User: The target is a transglycosylase SLT domain-containing protein from the Telluria group.

Target sequence: MPRQCFDDAGKRFVLPRPDILRALAQQESSGACIARHPVNSNGTYDIGCMGINSSWLPTLHRQFGITEQDLLEPCTNVHVGAWIFAKNLRRFGDTWQAVGAYNAASESKRMEYAWKIYRHLNAAR

Starting antibody Fv, numbered sequentially along each chain: VH: QVKLQQSGAEFVKAGASVKLSCKTSGYTFTNDYIHWVKQSPGQGLEWIGEIYGNTGETNYNQKFKGKATLTVDKSSSTAYMHLNSLTSEDSAVYYCTSESSRDPSWGQGTTVTVSS VL: DIELTQSPLSLPVSLGDQASISCTSSQSLLNPFGLTRLHWYLQKPGQSPKLLIYTGSNRASGVPDRFSGSGSGTDFTLKISRVEAADLGIYFCSQQLQYPYTFGGGTKLEIK

Modelled complex:
Amino acid sequence: MPRQCFDDAGKRFVLPRPDILRALAQQESSGACIARHPVNSNGTYDIGCMGINSSWLPTLHRQFGITEQDLLEPCTNVHVGAWIFAKNLRRFGDTWQAVGAYNAASESKRMEYAWKIYRHLNAAR
Amino acid sequence: QVKLQQSGAEFVKAGASVKLSCKTSGYTFTNDYIHWVKQSPGQGLEWIGEIYGNTGETNYNQKFKGKATLTVDKSSSTAYMHLNSLTSEDSAVYYCTSESSRDPSWGQGTTVTVSS
Amino acid sequence: DIELTQSPLSLPVSLGDQASISCTSSQSLLNPFGLTRLHWYLQKPGQSPKLLIYTGSNRASGVPDRFSGSGSGTDFTLKISRVEAADLGIYFCSQQLQYPYTFGGGTKLEIK
């Protein structure tokens, strides 16, 4: 995965720190960019480097013409992940809740996820 | 690996209806959009519409609203297109296509011939 | 509707020639993610169309590297560096940016 993809996506969506996307990718796929992750308990699945959930497919398709095939491209996947994170930033502000909301709906689960991301950021130092 | 198998040629009279099928295999149908495309004599291509395999949600080219109706049967992984009130302008090859894979596939096409 | 204009309509070549096919869109095909929503298809005689290039420049699986797509915004080019007999047929560009999705009129690649 070229570092340029994370930097470009961070700039496009005006993220406060572009290395957050790299930390999210590390947590979601361990940097392996697996085409499909195992099926979740609700029958959905996560796609690619940033673990994009299949429930986003209708929205991405209708609004942007983005398909599941597009999400198999690593740079495209990172850009969609950045877009999702930017939506979280608008909802929660520049907070660890916005980071946690990438993975979880409840406040306690969001903070649990945020600590995992914090560890990845510190490990990269 | 992705395969779209379309139903056979149709020879029908003006005013009739036909239902074309597109059987999918080799992938998970339910997170796929199936598109339908008309190829007229002279080889022009027109997008008719699309249907989401999971929900049956459709988006139509406005030109084909009222002419074409798209449906899916999830249990058989099959998409259908119903064409009503056929005229000679409907004589064409109709394709189904898949978006869901690294190797998106077109079906082999179904020829519809409408006689007066 | 987004209109796609291809040129030339017919492109006679000798085997081994370089070929170049143009597709011009009535408006930009760049989506908010910076992705080009233009695709190229080849329809060989008697066959259904087959994806050749997606998102402007990416080759589909099994497509030889003598095929290349370029361009951005409104002007796109498909190049074939050394035409082979298997490359003959009709080339279509297609946009998948906004409904209704549309196709170019086609370019027939044929032997002189």

Model: All structures and binding changes here come from computational prediction, not from lab measurement.

User: True or false: VH Y33W with VL Y101F would boost affinity.

Model: False; predicted affinity drops sharply. VH Tyr33, in CDR-H1, packs against target His61, which VL Tyr101 only grazes. The mutant has no reliable pose, so crowding by the larger tryptophan is just one possibility.

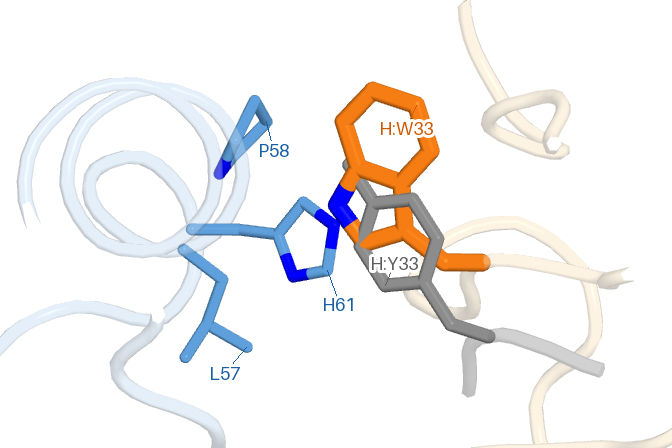
VH Y33W near target Leu57, Pro58 and His61, with the old side chain gray, the new one orange and target residues blue. In every panel, a dashed line is a polar contact in that particular model; the description keeps to bonds found in a majority of the models.

User: Does VH N31S with VH Y33F weaken or strengthen binding?

Model: Neither; predicted binding is steady. VH Ser31 trades asparagine's contacts with target Tyr45 and Leu57 for a hydrogen bond to Arg36. VH Phe33 keeps target His61 and adds Pro58, suggesting the hydroxyl is dispensable. The start remains the running best.

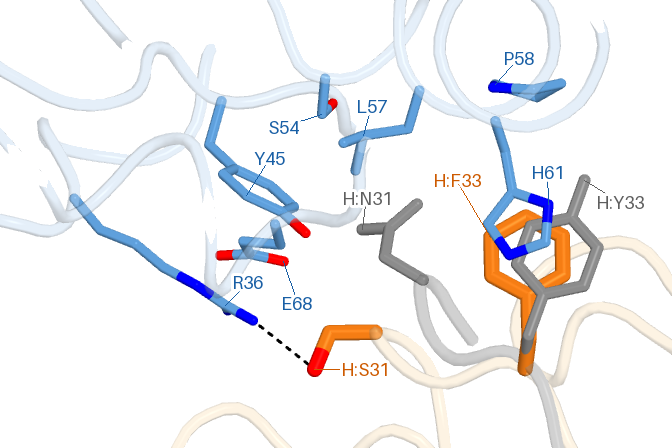
VH N31S and Y33F near target Arg36, Tyr45, Pro58 and His61.

User: Is VH Y33L with VL F33M harmful or helpful to the complex?

Model: Harmful, as modelled. VL Phe33, in CDR-L1, sits in a largely hydrophobic pocket of target Phe13, Phe64, Ile66, His79, Val80 and Trp83. Both edits remove a flat ring, which may cost packing, but no dependable pose emerges.

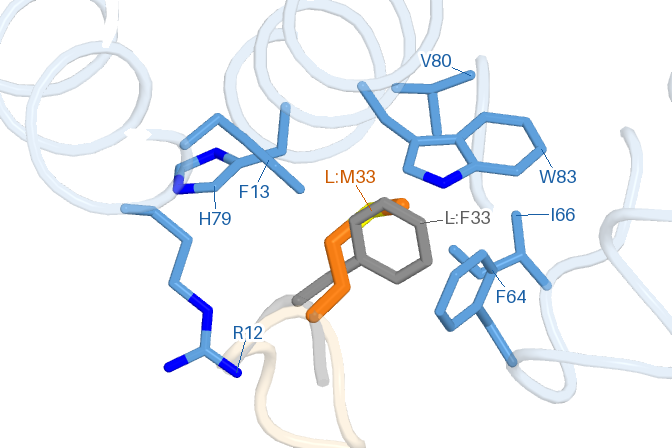
VL F33M among target Phe13, Phe64, Ile66 and Trp83.

User: True or false: VH E99L with VL F33Y would raise affinity.

Model: False; expected affinity goes down, and the pose is uncertain. VH Glu99, in CDR-H3, hydrogen-bonds to target His61, which leucine's side chain cannot do. VL Tyr33 would bring a hydroxyl into the greasy pocket. Either could be responsible.

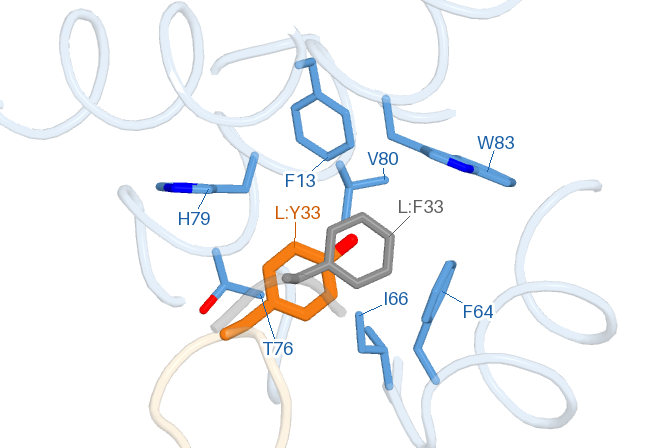
VL F33Y among target Phe64, His79, Val80 and Trp83.

User: Does VH Y33N with VL P32M and Y54N weaken or strengthen binding?

Model: It greatly weakens predicted binding. VL Pro32 packs against target Phe64, and its backbone hydrogen-bonds to Arg12; VL framework Tyr54 only brushes target Gln69. Methionine may loosen CDR-L1 while VH loses its ring at His61, though no trustworthy pose shows this.

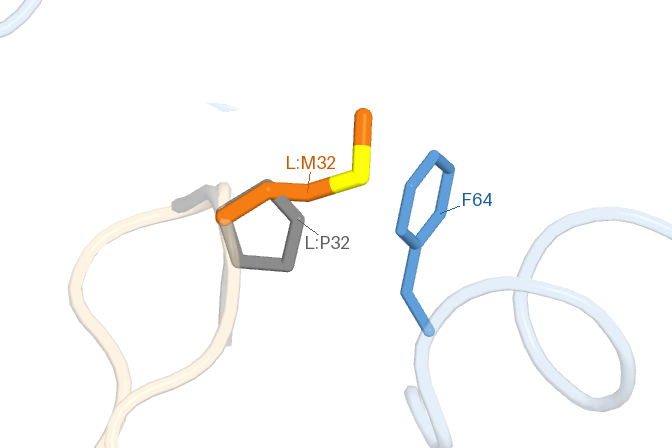
VL P32M beside target Phe64, with the mutant laid onto the earlier pose.

User: Is VH Y33L with VL F33L harmful or helpful?

Model: Very harmful, by prediction, with no settled pose. Leucine is hydrophobic but lacks a ring's broad face. The earlier methionine pairing shares the VH edit and fares less badly, hinting that leucine fits the target's Phe64 pocket more poorly.

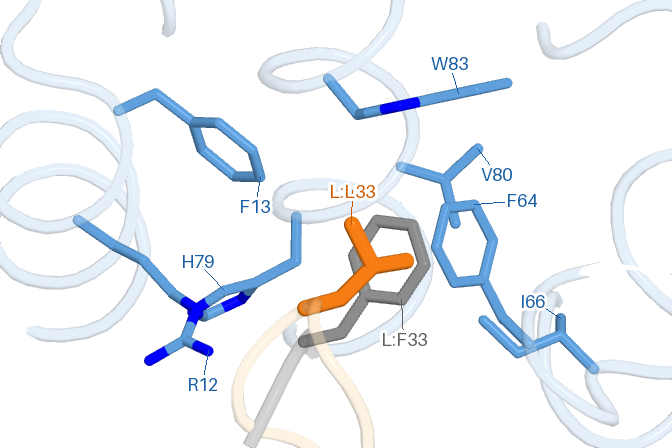
VL F33L among target Phe13, Phe64, Ile66 and Trp83.

User: True or false: VH Y33F with VH E99H would boost affinity.

Model: True, predicted affinity goes up, making this the running best. VH Phe33 again covers target Pro58 and His61. VH His99 gives up glutamate's bond to His61 and just skims Thr67, while VH Arg102 gains packing against target Leu72. Y33F was neutral alongside N31S, which hints at E99H without isolating it.

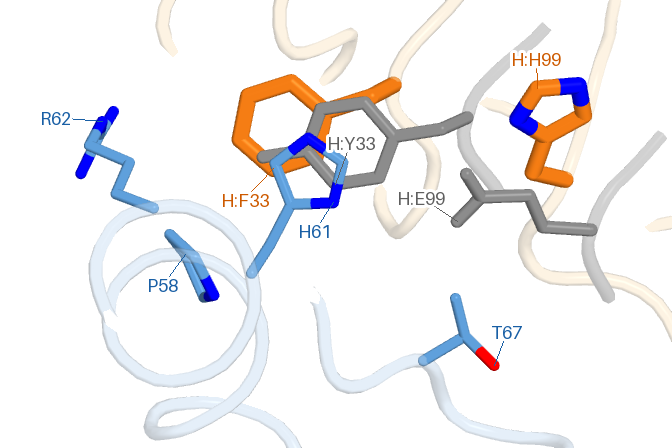
VH Y33F and E99H near target Pro58, His61 and Thr67.

User: Does VH Y52D with VH S101D weaken or strengthen binding?

Model: It weakens modelled binding severely, leaving no reliable pose. VH Tyr52, in CDR-H2, rests on target Pro58, and VH Ser101 hardly reaches Gln69. A small, charged aspartate is probably a poor substitute for a ring against proline, though either edit may contribute.

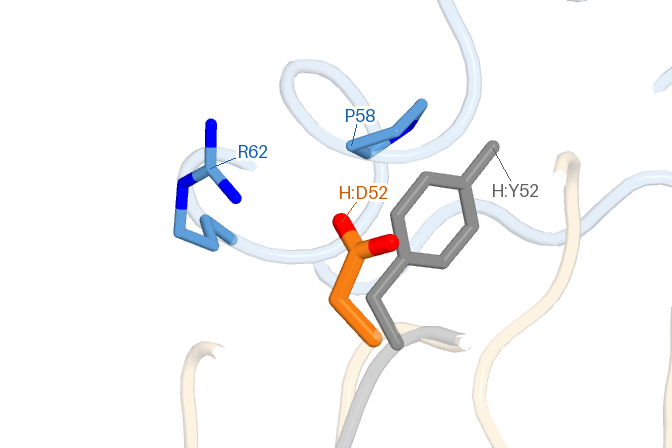
VH Y52D near target Pro58 and Arg62.

User: Is VH F33L with VH E50P harmful or helpful?

Model: Strongly harmful in the prediction. Both original residues contact target His61: VH Phe33 by packing, VH Glu50 also through a hydrogen bond. The mutant removes ring and carboxylate together and cannot be placed with confidence.

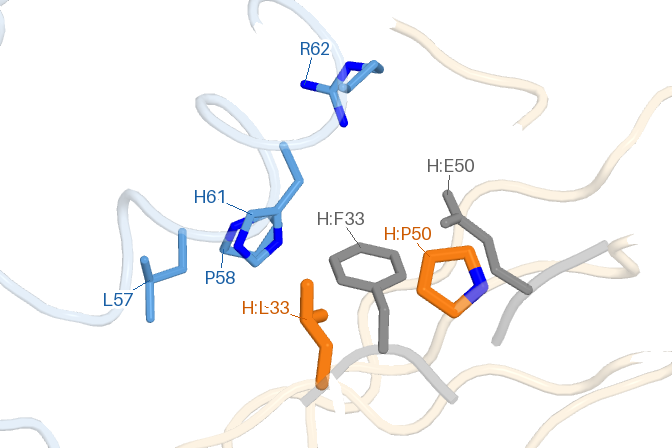
VH F33L and E50P near target Pro58 and His61.

User: True or false: VH S100G with VL R37K would improve affinity.

Model: True, computed affinity rises, and both edits join the running best. VH Ser100 only grazes target Glu68; glycine forms a backbone-to-backbone hydrogen bond with it, perhaps by allowing a closer approach. VL Lys37 keeps arginine's salt bridge to target Asp70 and bond to the Gly65 backbone, and adds packing on Gly65. VL Leu35 and Thr55 also engage Asp70.

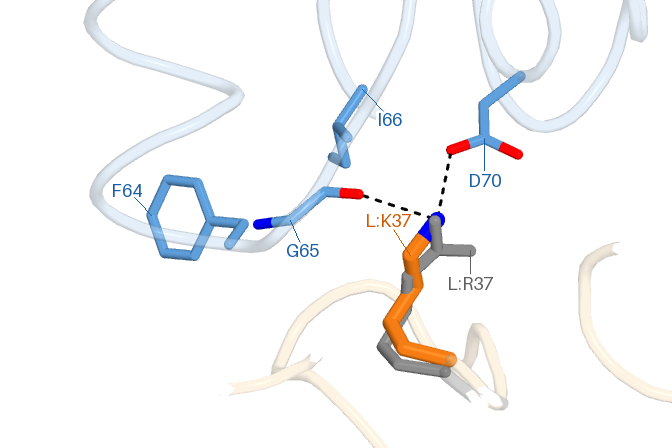
VL R37K near target Gly65 and Asp70.

User: Does VH R102L with VL L35N weaken or strengthen binding?

Model: Neither; expected binding holds level, so neither edit is kept. VH Leu102 packs against target Glu68 and Leu72, where arginine now has little contact. VL Asn35 swaps packing on target Asp70 for a hydrogen bond to Thr76, and VH Asn31 loses target Tyr45. Gains and losses may cancel.

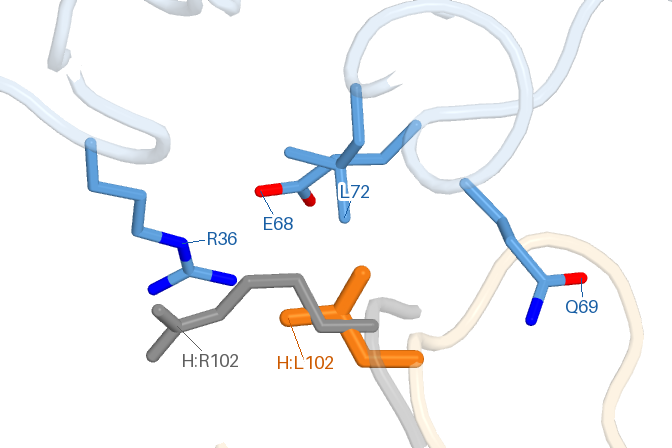
VH R102L near target Glu68, Gln69 and Leu72.

User: Is VH T28D and E50V with VL K37N harmful or helpful?

Model: Predicted to be very harmful. VH Asp28 gains a salt bridge to target Arg36, but VH Val50 loses the hydrogen bond to His61. Short, neutral VL Asn37 loses both the Asp70 salt bridge and the Gly65 bond. Those losses plausibly outweigh the new contacts.

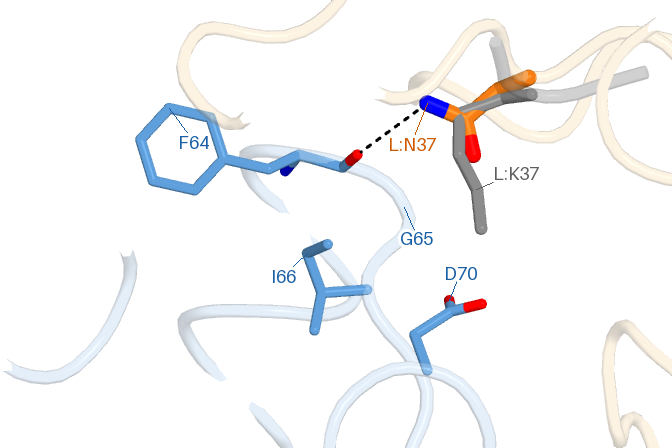
VL K37N near target Phe64, Gly65 and Asp70.

User: True or false: VH E50T with VL L35W and Y101Q would boost affinity.

Model: False; modelled affinity falls steeply. In the running best, VH Glu50 and VL Tyr101 both hydrogen-bond to target His61, and VL Leu35 lies against Asp70. The edits alter two His61 partners and add bulk near Asp70; without a credible pose, the cause stays open.

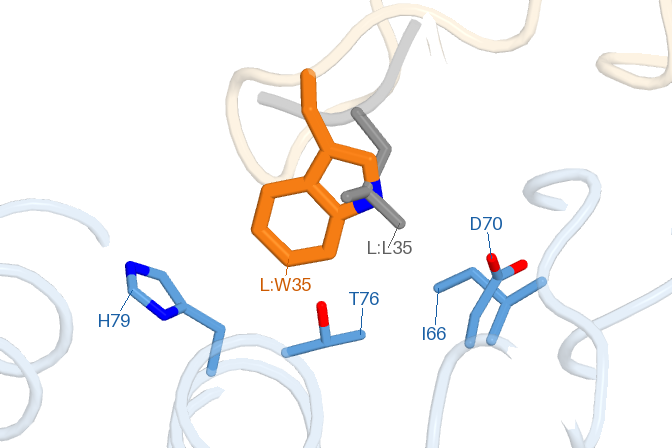
VL L35W near target Ile66, Asp70, Thr76 and His79.

User: Does VH N31S with VH E50P weaken or strengthen binding?

Model: It strengthens predicted binding and becomes the running best. VH Ser31 keeps target Tyr45 and adds a hydrogen bond to Arg36. VH Pro50 makes no lasting contact, but VH His35 takes over bonding to target His61. VH Phe33 reaches target Leu57, and VL Leu97 pairs backbones with Gly65, though VL Tyr54 and Thr55 lose contacts. E50P fared badly alongside F33L, so it may depend on that ring or the intervening edits.

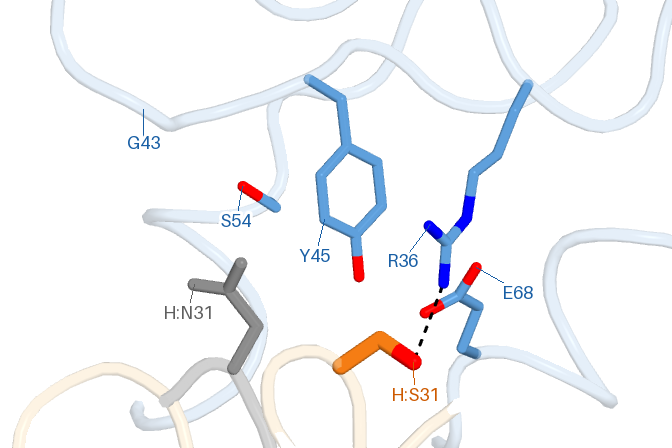
VH N31S near target Arg36 and Tyr45.

User: Is VH R102E and D103P with VL A60G harmful or helpful?

Model: Helpful, as computed; all three enter the running best. VH Glu102 loses a backbone bond to target Gln69, but VH Gly100 gains one. VH Pro103 packs against Gln69, which aspartate only brushed, and may stiffen CDR-H3. VL Tyr99 and Tyr101 lose their bonds to target His61. VL position 60 has no stable contact either way, so contacts cannot explain its role.

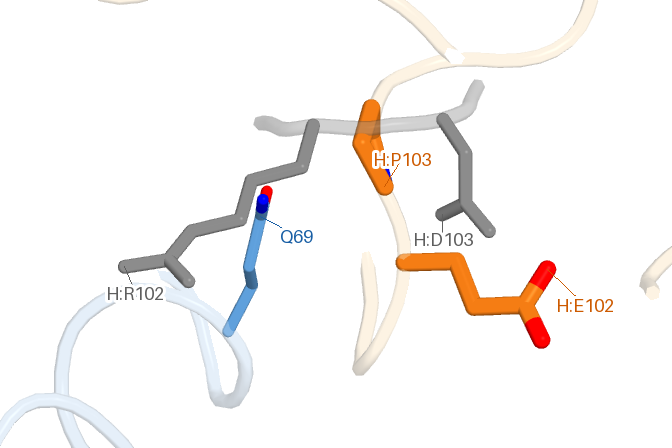
VH R102E and D103P beside target Gln69, with the old binder laid onto the new pose.

User: True or false: VH H35P with VL N31S would raise affinity.

Model: False; predicted affinity plunges, and no clear pose forms. VH His35 packs against and hydrogen-bonds to target His61, a bond proline cannot supply. VL Asn31 bonds to the target's Phe64 backbone, which the shorter serine may not reach.

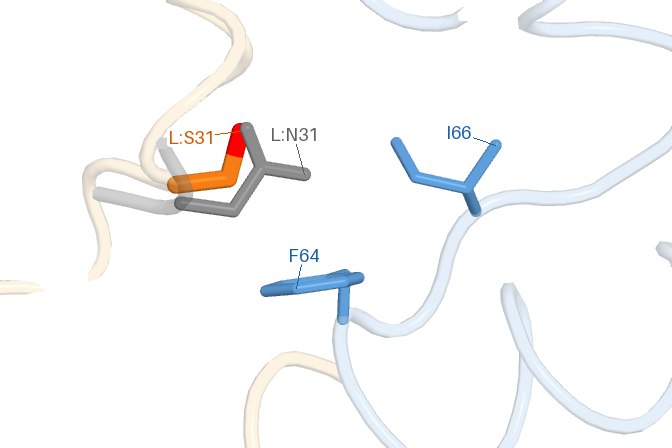
VL N31S near target Phe64 and Ile66.

User: Does VH N59K with VL Y99F weaken or strengthen binding?

Model: It weakens expected binding greatly. VH Asn59 lightly touches target Arg62, and VL Tyr99, in CDR-L3, packs against it. Lysine could repel that arginine, or the lost hydroxyl could matter; the pose is too uncertain to tell.

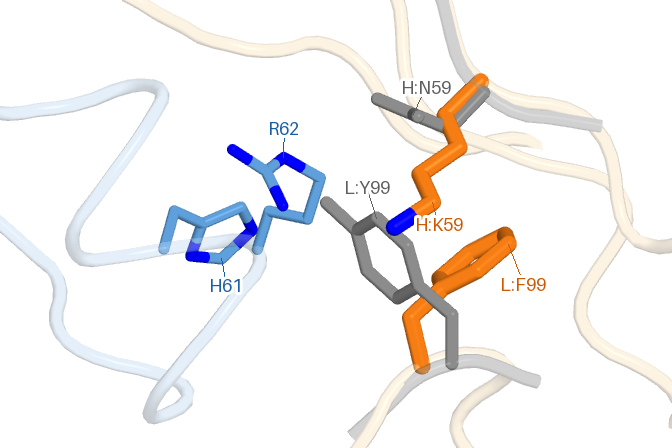
VH N59K and VL Y99F near target His61 and Arg62, with the mutant laid onto the earlier pose.

User: Which design is best overall, and what does this target want?

Model: The best carries VH N31S, Y33F, E50P, E99H, S100G, R102E and D103P with VL R37K and A60G. It is predicted to bind far better than the start, with a confidently modelled interface.

Final sequence: VH: QVKLQQSGAEFVKAGASVKLSCKTSGYTFTSDFIHWVKQSPGQGLEWIGPIYGNTGETNYNQKFKGKATLTVDKSSSTAYMHLNSLTSEDSAVYYCTSHGSEPPSWGQGTTVTVSS VL: DIELTQSPLSLPVSLGDQASISCTSSQSLLNPFGLTKLHWYLQKPGQSPKLLIYTGSNRGSGVPDRFSGSGSGTDFTLKISRVEAADLGIYFCSQQLQYPYTFGGGTKLEIK

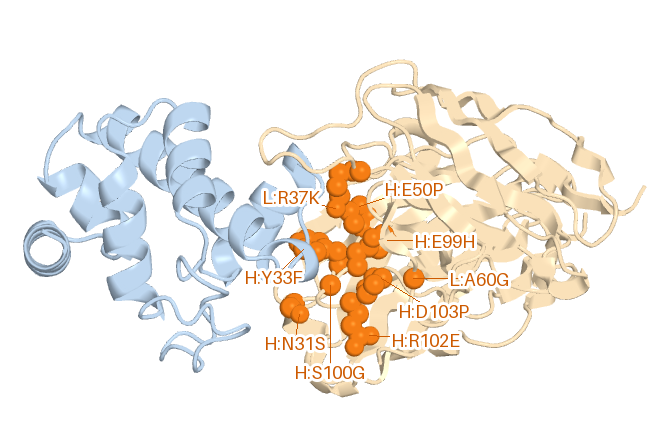
The final complex, with the target pale blue, the binder pale orange and side chains that differ from the start as orange spheres.

The predictions favor phenylalanine at VL 33 in the target's hydrophobic pocket, flanked by VL Asn31 and Pro32 at target Phe64. They favor rings at VH 33 and 52 over target Pro58, a hydrogen-bonding partner for target His61 such as VH His35, and a positive residue at VL 37 for target Asp70. In CDR-H3, Gly100 and Pro103 appear to suit target Gln69.

They disfavor mutants that put leucine, asparagine or tryptophan at VH 33, replace VL Phe33, remove the VL 37 charge or place lysine near target Arg62. Because every mutant combines edits, these preferences for single positions remain inferences.